# How a nanobody meets a PIN domain

The starting design is a 124-residue nanobody that sits against a PIN domain-containing protein, making most of its contacts through CDR3.

Target sequence: MIILDTSSVLAIARGHRKLLRVADNAAASPFRHLLVPALCLMQAEITDAGSGMSALALPGIDIEPLDTVSSVAVATMVRDGLGGPDVCHALYASLPSPQRPQTDLILTDREDDYPPGTVTVDIDDDRLDD

Starting nanobody, numbered sequentially along the chain: EVQLLESGGGEVQPGGSLRLSCAASGFTVSDYVMSWYRQAPGKQREWVSTIYAGGSTLYAESVKGRFTISRDNAKNTLYLQMSSLRAEDTAVYYCATLDIDRALDFESEDTYYWGQGTLVTVKP

Predicted complex (target, then binder):
């Protein structure tokens, strides 16, 4: 999986060419899907109405839901000072789980919003160019 | 070439302690997100703990308060200090790190470098 945070959702909705190419590649891949944390979707929709729905219209993009377990975990991360709710939901979604036993990277234009050492890739990174 | 080699496993009584080591070569441990995983016989591999490059740590609920992840940058080695061990902690323990280039290669299924594992047995 590859995590799309609030900034990546907004960028896709605004026509960001590298991220649109990443979405095309994910749609064609059996191994990679793009994952939007629900709180990142919410923050994108608050910022620019329709942005989250626009991004989710693309094939290969799925939602990481917020449920009872993840709500408490994200709240704890926010209380621990790791970032705001959308940042912490992206961090939570990047953690291993029974369904995805690996740490996942986060695509973002706001690497500085994440704790030092978080696995982030800037949305303008040259490695995204095929 | 990236290589990860786990050691320090063995038999231990319930309530005992062990320290696992993961010697790394081909990269600098302190620059990467490093994790411990475990796999009990007949079960899926499960996440145990993660240390971020900046030093922040995370733990699975089942080990929180009993296990401590750390690293020694001079030895380029990741550690897992395990205490208050229980029978359900019996597993092969693996260290692993995410490879960003593999994660961005949409043709590649595997995004991690894995060690070979070290067996921990907690006697019943």
């Amino acid at each position: 999986m590859i995590i799309l945070d609030t900034s990546s959702v907004l960028a896709i909705a605004r026509g960001h060419r590298k991220l649109l190419r990443v979405a095309d590649n994910a749609a064609a891949s059996p191994f990679r899907h793009l994952l939007v944390p629900a709180l990142c979707l919410m923050q994108a929709e608050i910022t620019d109405a329709g942005s989250g729905m626009s991004a989710l219209a693309l094939p290969g993009i799925d939602i990481e839901p917020l449920d009872t377990v993840s709500s408490v975990a994200v709240a704890t991360m926010v209380r621990d000072g790791l970032g705001g709710p959308d940042v912490c939901h992206a961090l939570y979604a990047s953690l291993p789980s029974p369904q995805r036993p690996q740490t996942d990277l986060i695509l973002t234009d706001r690497e500085d919003d994440y704790p030092p050492g978080t696995v982030t890739v800037d949305i303008d990174d040259d490695r995204l160019d095929d | 070439e990236v290589q990860l080699l786990e050691s320090g496993g063995g038999e231990v009584q319930p309530g005992g302690s062990l320290r696992l080591s993961c010697a790394a070569s081909g990269f600098t441990v302190s620059d990467y997100v490093m994790s411990w995983y475990r796999q009990a016989p007949g079960k899926q591999r499960e996440w145990v703990s993660t240390i971020y490059a900046g030093g922040s740590t995370l733990y699975a609920e089942s080990v929180k308060g009993r296990f401590t992840i750390s690293r020694d940058n001079a030895k380029n080695t990741l550690y897992l200090q395990m205490s208050s061990l229980r029978a359900e902690d019996t597993a092969v323990y693996y260290c692993a790190t995410l490879d960003i280039d593999r994660a961005l290669d949409f043709e590649s299924e595997d995004t991690y470098y894995w060690g070979q594992g070290t067996l921990v047995t907690v006697k019943p």

In CDR3, L98, I100 and L104 cover a hydrophobic patch around target L105, V119 and V121. Binder F106 lies against a target helix, and the surrounding backbone hydrogen-bonds to target R32. CDR2 and framework residues Y37 and W47 meet the target's proline-rich loops. All structures and binding effects here come from computational prediction, not laboratory measurement.

Each variant is built on the best design so far, called the baseline.

## CDR3 and the target's loops

The first variant is T50P/Y112N. Binder T50 has no steady contact, while Y112 rests on target Q102 and T103 and hydrogen-bonds to the latter. In the model, the pair seems inconsequential for binding, and it is not kept. N112 only grazes target Q102, and binder D101 loses its salt bridge to target R127, suggesting that these interactions are dispensable.

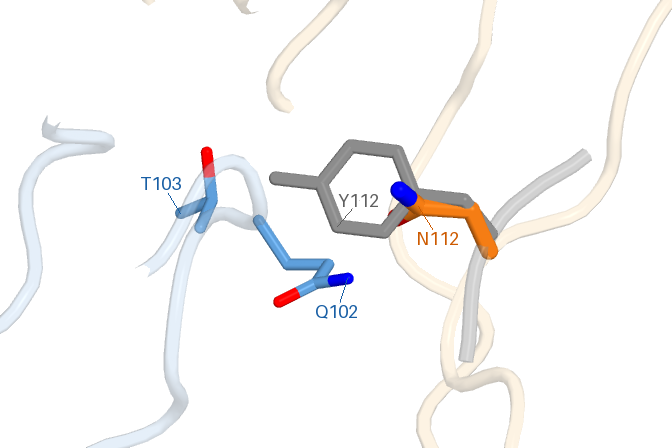
Y112N beside target Q102 and T103, with the old side chain gray, the new one orange and target residues blue. These views use one predicted model apiece and draw its polar contacts as dashes; the text goes by what most predictions agree on, which may be fewer bonds.

E109P replaces a glutamate lying against target F31. Engineered into the baseline, it is predicted to preserve binding, with no gain to carry forward. Proline also meets F31, so that contact probably needs no charge.

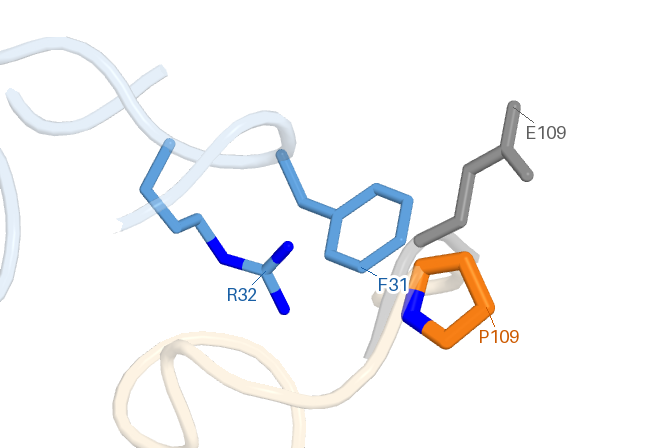
E109P with target F31 and R32.

F106Y adds a hydroxyl to the ring nestled among target I2, N25, A26, S29 and R32. The variant matches the baseline in predicted binding and is set aside. Tyrosine retains packing with N25 and R32 and the backbone hydrogen bond to S29, which apparently suffices.

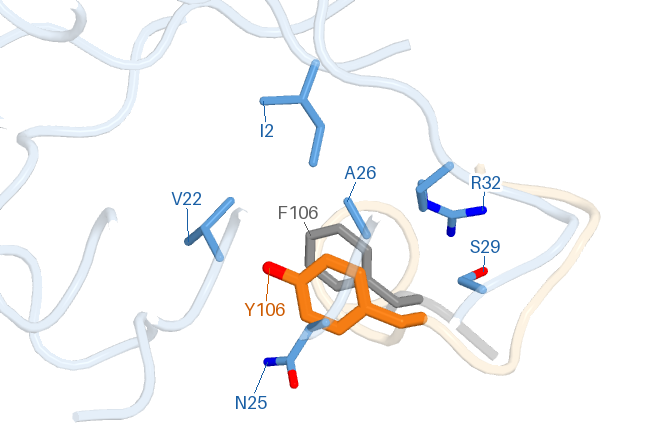
F106Y among target I2, V22, N25, A26, S29 and R32.

R102N changes a residue whose backbone hydrogen-bonds to target R32. It appears neutral for modelled binding, and the baseline stays. The bond survives, as it can when only the binder's main chain is involved.

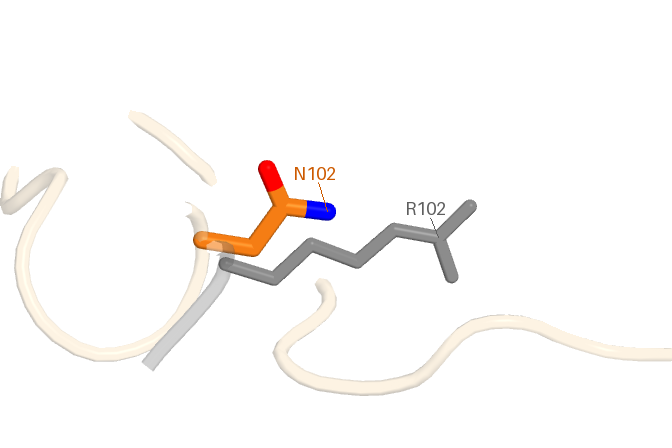
R102N, with no target residue near enough to draw.

F106T/E109F replaces both the ring against the target helix and the glutamate on target F31. Together they greatly loosen predicted binding, leaving no reliable placement for the nanobody. Losing the large ring is a plausible cause, though the two effects cannot be separated.

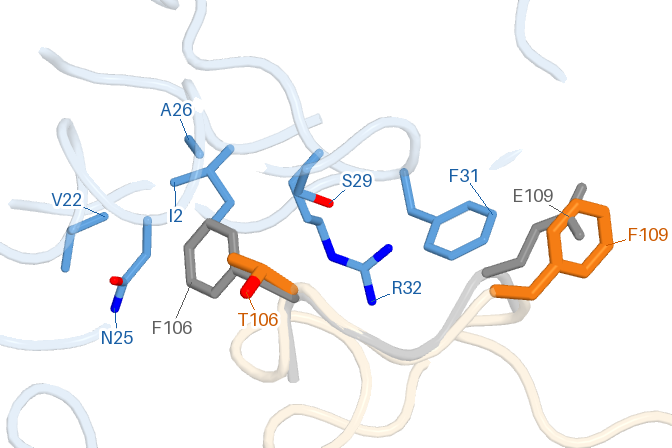
F106T/E109F with target I2, V22, N25, A26, S29, F31 and R32.

## CDR2 and the middle of CDR3

A53S adds a hydroxyl to a CDR2 residue that just brushes target G117. It far outperforms the baseline in predicted binding and becomes the new baseline. Serine still only brushes G117, and binder L98 and A103 lose their packing on target L105, so the contacts do not explain the gain.

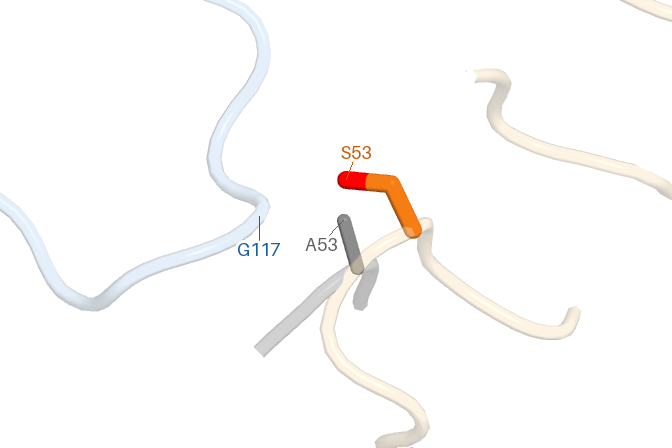
A53S beside target G117.

A103H enlarges a residue whose backbone bonds to target R32. Placed in the new baseline, it seems unfavorable to computed binding. Histidine keeps that bond, adds one to the backbone of target M1 and presses against target I2, R32 and L105. However, binder R102 loses its bond to R32 and binder L98 leaves target V119, so the added bulk may displace the loop.

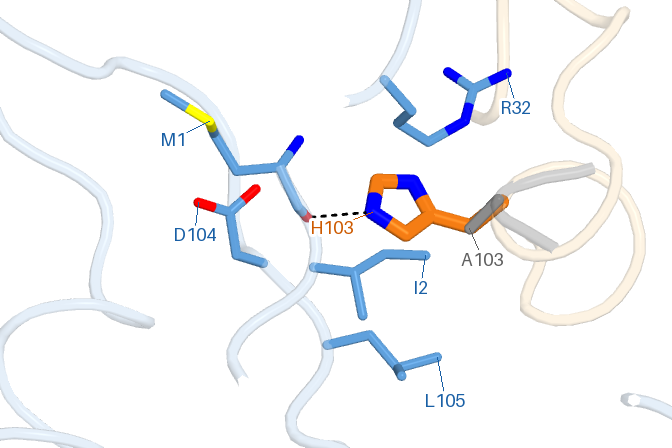
A103H among target M1, I2, R32, D104 and L105.

G54S/L104I alters a glycine skimming target P116 and G117 and a leucine resting on target L105 and L128. The pair sharply weakens predicted binding. S54 meets P116 and hydrogen-bonds to its backbone, while I104 trades target L105 for R127. Either glycine's backbone freedom or leucine's shape may be worth more than the new bond.

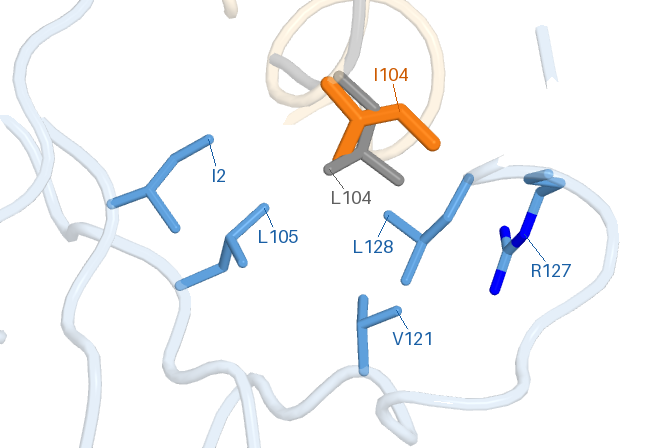
L104I with target I2, L105, V121, R127 and L128.

T50N/G54M changes two lightly engaged CDR2 residues, the threonine near target P96 and T103 and the same glycine. Its modelled binding falls far below the baseline's. N50 hydrogen-bonds to T103 and M54 leans on target P116, but these contacts may come at the cost of straining the CDR2 turn.

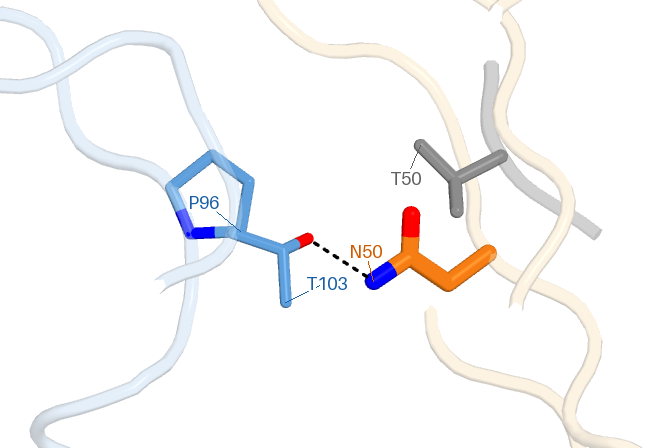
T50N with target P96 and T103.

L58V/S108W shortens a leucine lying on target L95 and enlarges a serine whose backbone bonds to target R32. The combination looks unfavorable to predicted binding. Valine hardly reaches L95, and tryptophan keeps the bond without adding packing of its own. Lost hydrophobic contact or unhelpful bulk could be responsible.

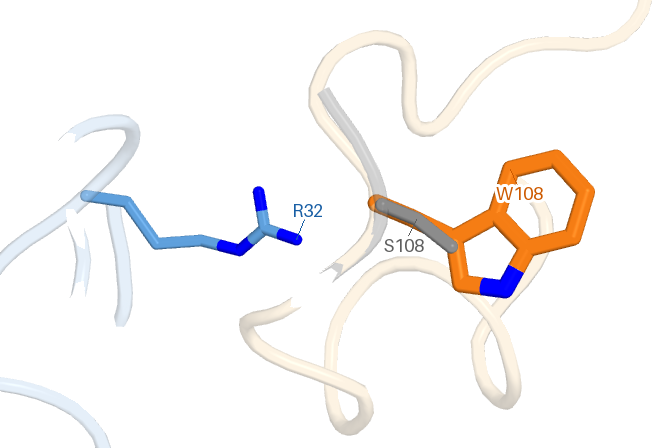
S108W beside target R32.

R102A trims the arginine that contacts target R32 through its backbone. Introduced into the baseline, it loosens computed binding. The bond remains, so the contacts offer no explanation. Since asparagine is tolerated in the starting design, the position may prefer a polar side chain.

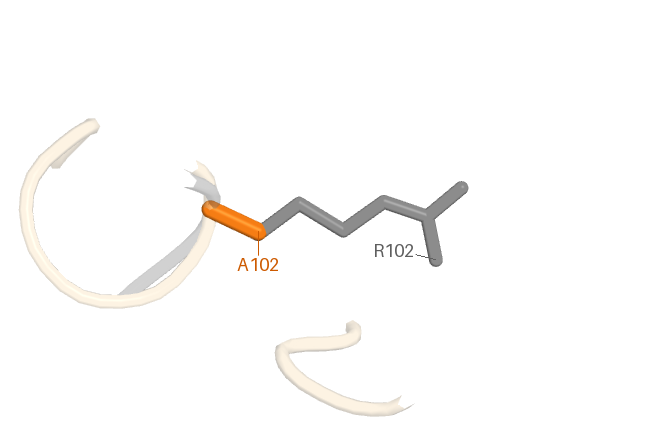
R102A, with no target residue close enough to show.

## The strand around target V121

I100L/E107K replaces an isoleucine on target V119 and a glutamate that grazes target F31. The variant underperforms the baseline by a wide margin in predicted binding. L100 shifts to target V121 and R127, while K107 still only grazes F31. Both the shifted packing and the charge reversal could contribute.

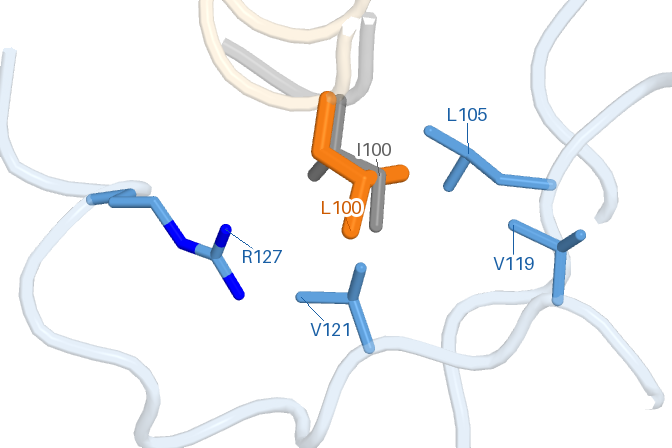
I100L, from I100L/E107K, with target L105, V119, V121 and R127.

I100L alone isolates the change at the residue touching target V119. It seems unfavorable to modelled binding, though less so than the pair. Leucine again leaves V119 for V121 and R127, suggesting that isoleucine's branching fits this patch better and that E107K carries a cost of its own.

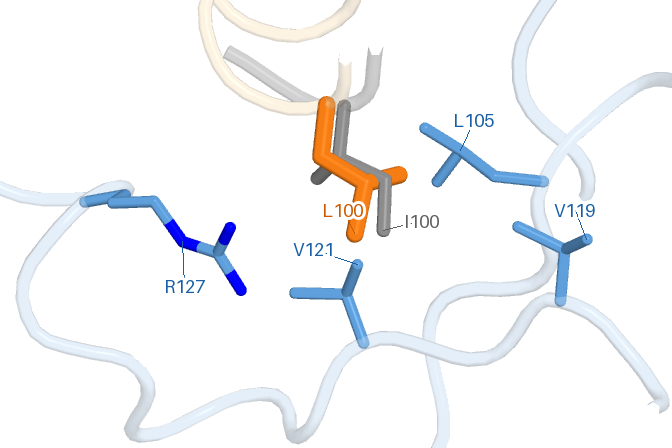
I100L alone, with target L105, V119, V121 and R127.

I100L/D110F replaces that isoleucine along with an aspartate that has no steady target contact. Together they are expected to loosen binding greatly. L100 now meets target L105 and R127, F110 scarcely reaches target R32, and binder L98 loses target V119. D110F likely deepens the loss, perhaps by leaving a hydrophobic ring with little to cover.

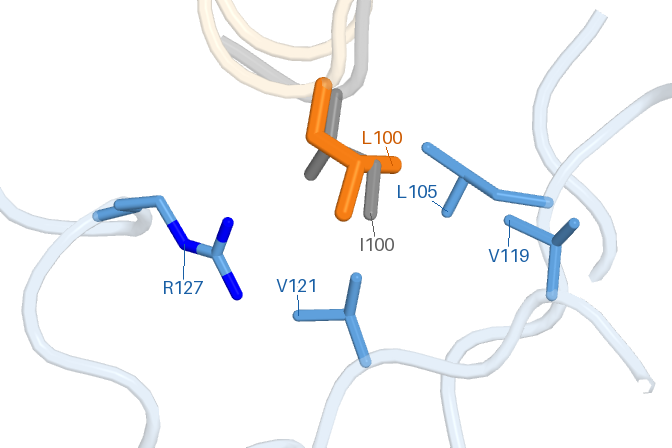
I100L, from I100L/D110F, with target L105, V119, V121 and R127.

## The loops around target F31 and P116

F106A/E109L removes the ring contacting target I2, V22, N25, A26, S29 and R32, and swaps the glutamate on target F31. Predicted binding is far poorer than the baseline's, and no dependable bound arrangement emerges. Because binder position 109 tolerates proline, the missing ring is the likelier cause, although it is never removed alone.

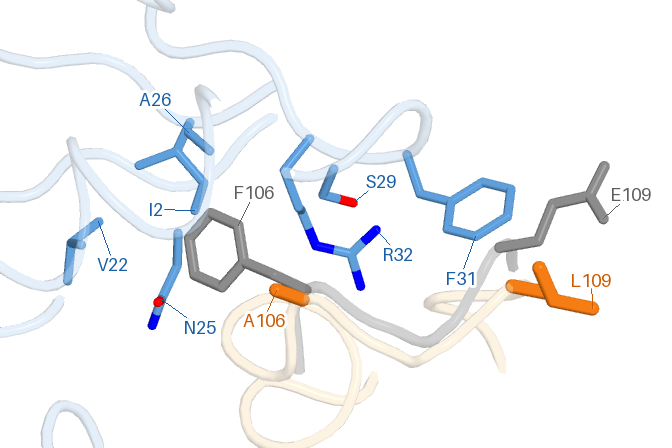
F106A/E109L with target I2, V22, N25, A26, S29, F31 and R32.

V33Q/S53Y changes a CDR1 valine on target T103 and V119, plus the serine beside target G117. The pair appears strongly unfavorable to computed binding. Q33 hydrogen-bonds to T103 but gives up V119, while Y53 covers target P116 and G117. One or both sites may need a compact side chain.

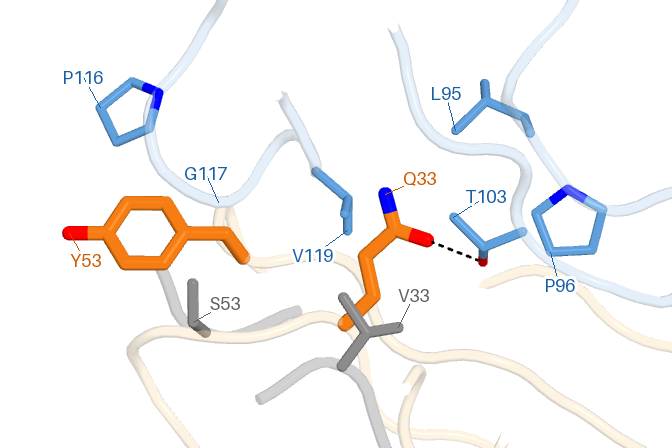
V33Q/S53Y with target L95, P96, T103, P116, G117 and V119.

G54H/E109W puts rings in place of the glycine near target P116 and G117 and the glutamate on target F31. Built into the baseline, it markedly weakens predicted binding. H54 rests on P116 and W109 on F31. Every variant replacing binder G54 fares poorly, hinting that the turn needs glycine, but each carries a second replacement.

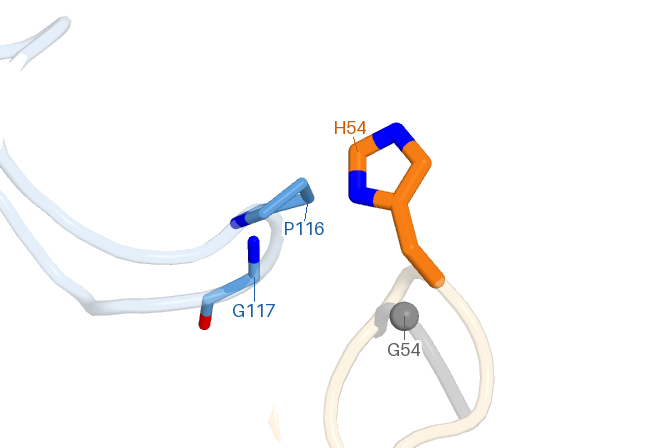
G54H beside target P116 and G117.

Y32N/S108V changes a CDR1 tyrosine with no steady contact and the serine whose backbone bonds to target R32. It outperforms the baseline in predicted binding, and both replacements are kept. N32 has no steady contact either, and V108 retains the bond. Binder F106 gains target L34, while binder Y52 and L98 lose target L95 and V119, respectively. Valine might steady CDR3, but neither replacement can be credited alone, and the L34 contact also appears in poorer variants.

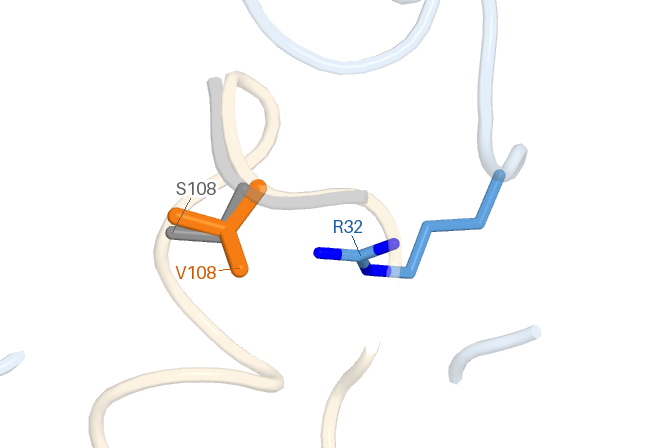
S108V beside target R32.

## What this target wants

The best design overall is Y32N/A53S/S108V, with a confidently modelled interface and far better predicted binding than the start.

Final sequence: EVQLLESGGGEVQPGGSLRLSCAASGFTVSDNVMSWYRQAPGKQREWVSTIYSGGSTLYAESVKGRFTISRDNAKNTLYLQMSSLRAEDTAVYYCATLDIDRALDFEVEDTYYWGQGTLVTVKP

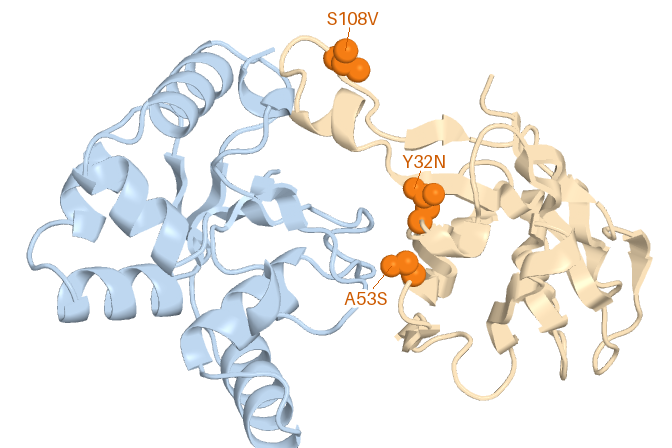
The final complex, with the target pale blue, the binder pale orange and side chains that differ from the start as orange spheres.

The predictions favor a CDR3 that presents its backbone to target R32 and an aromatic ring, phenylalanine or tyrosine, at binder position 106 against the target helix. For the hydrophobic patch, they prefer isoleucine to leucine at binder position 100. Paired replacements give more tentative support to keeping binder V33, L58 and L104 for nonpolar packing and G54 for flexibility. Framework Y37 and W47 hold the target's P96 to P101 loop, though neither is varied.

Elsewhere on the binder, the predictions favor serine at 53, alanine over histidine at 103, a polar residue at 102, and N32 together with V108. They discourage removing the ring at 106 or adding bulk to the CDR2 turn. Extra contacts alone are a poor guide here: the predicted gains come from replacements that add no direct contact of their own.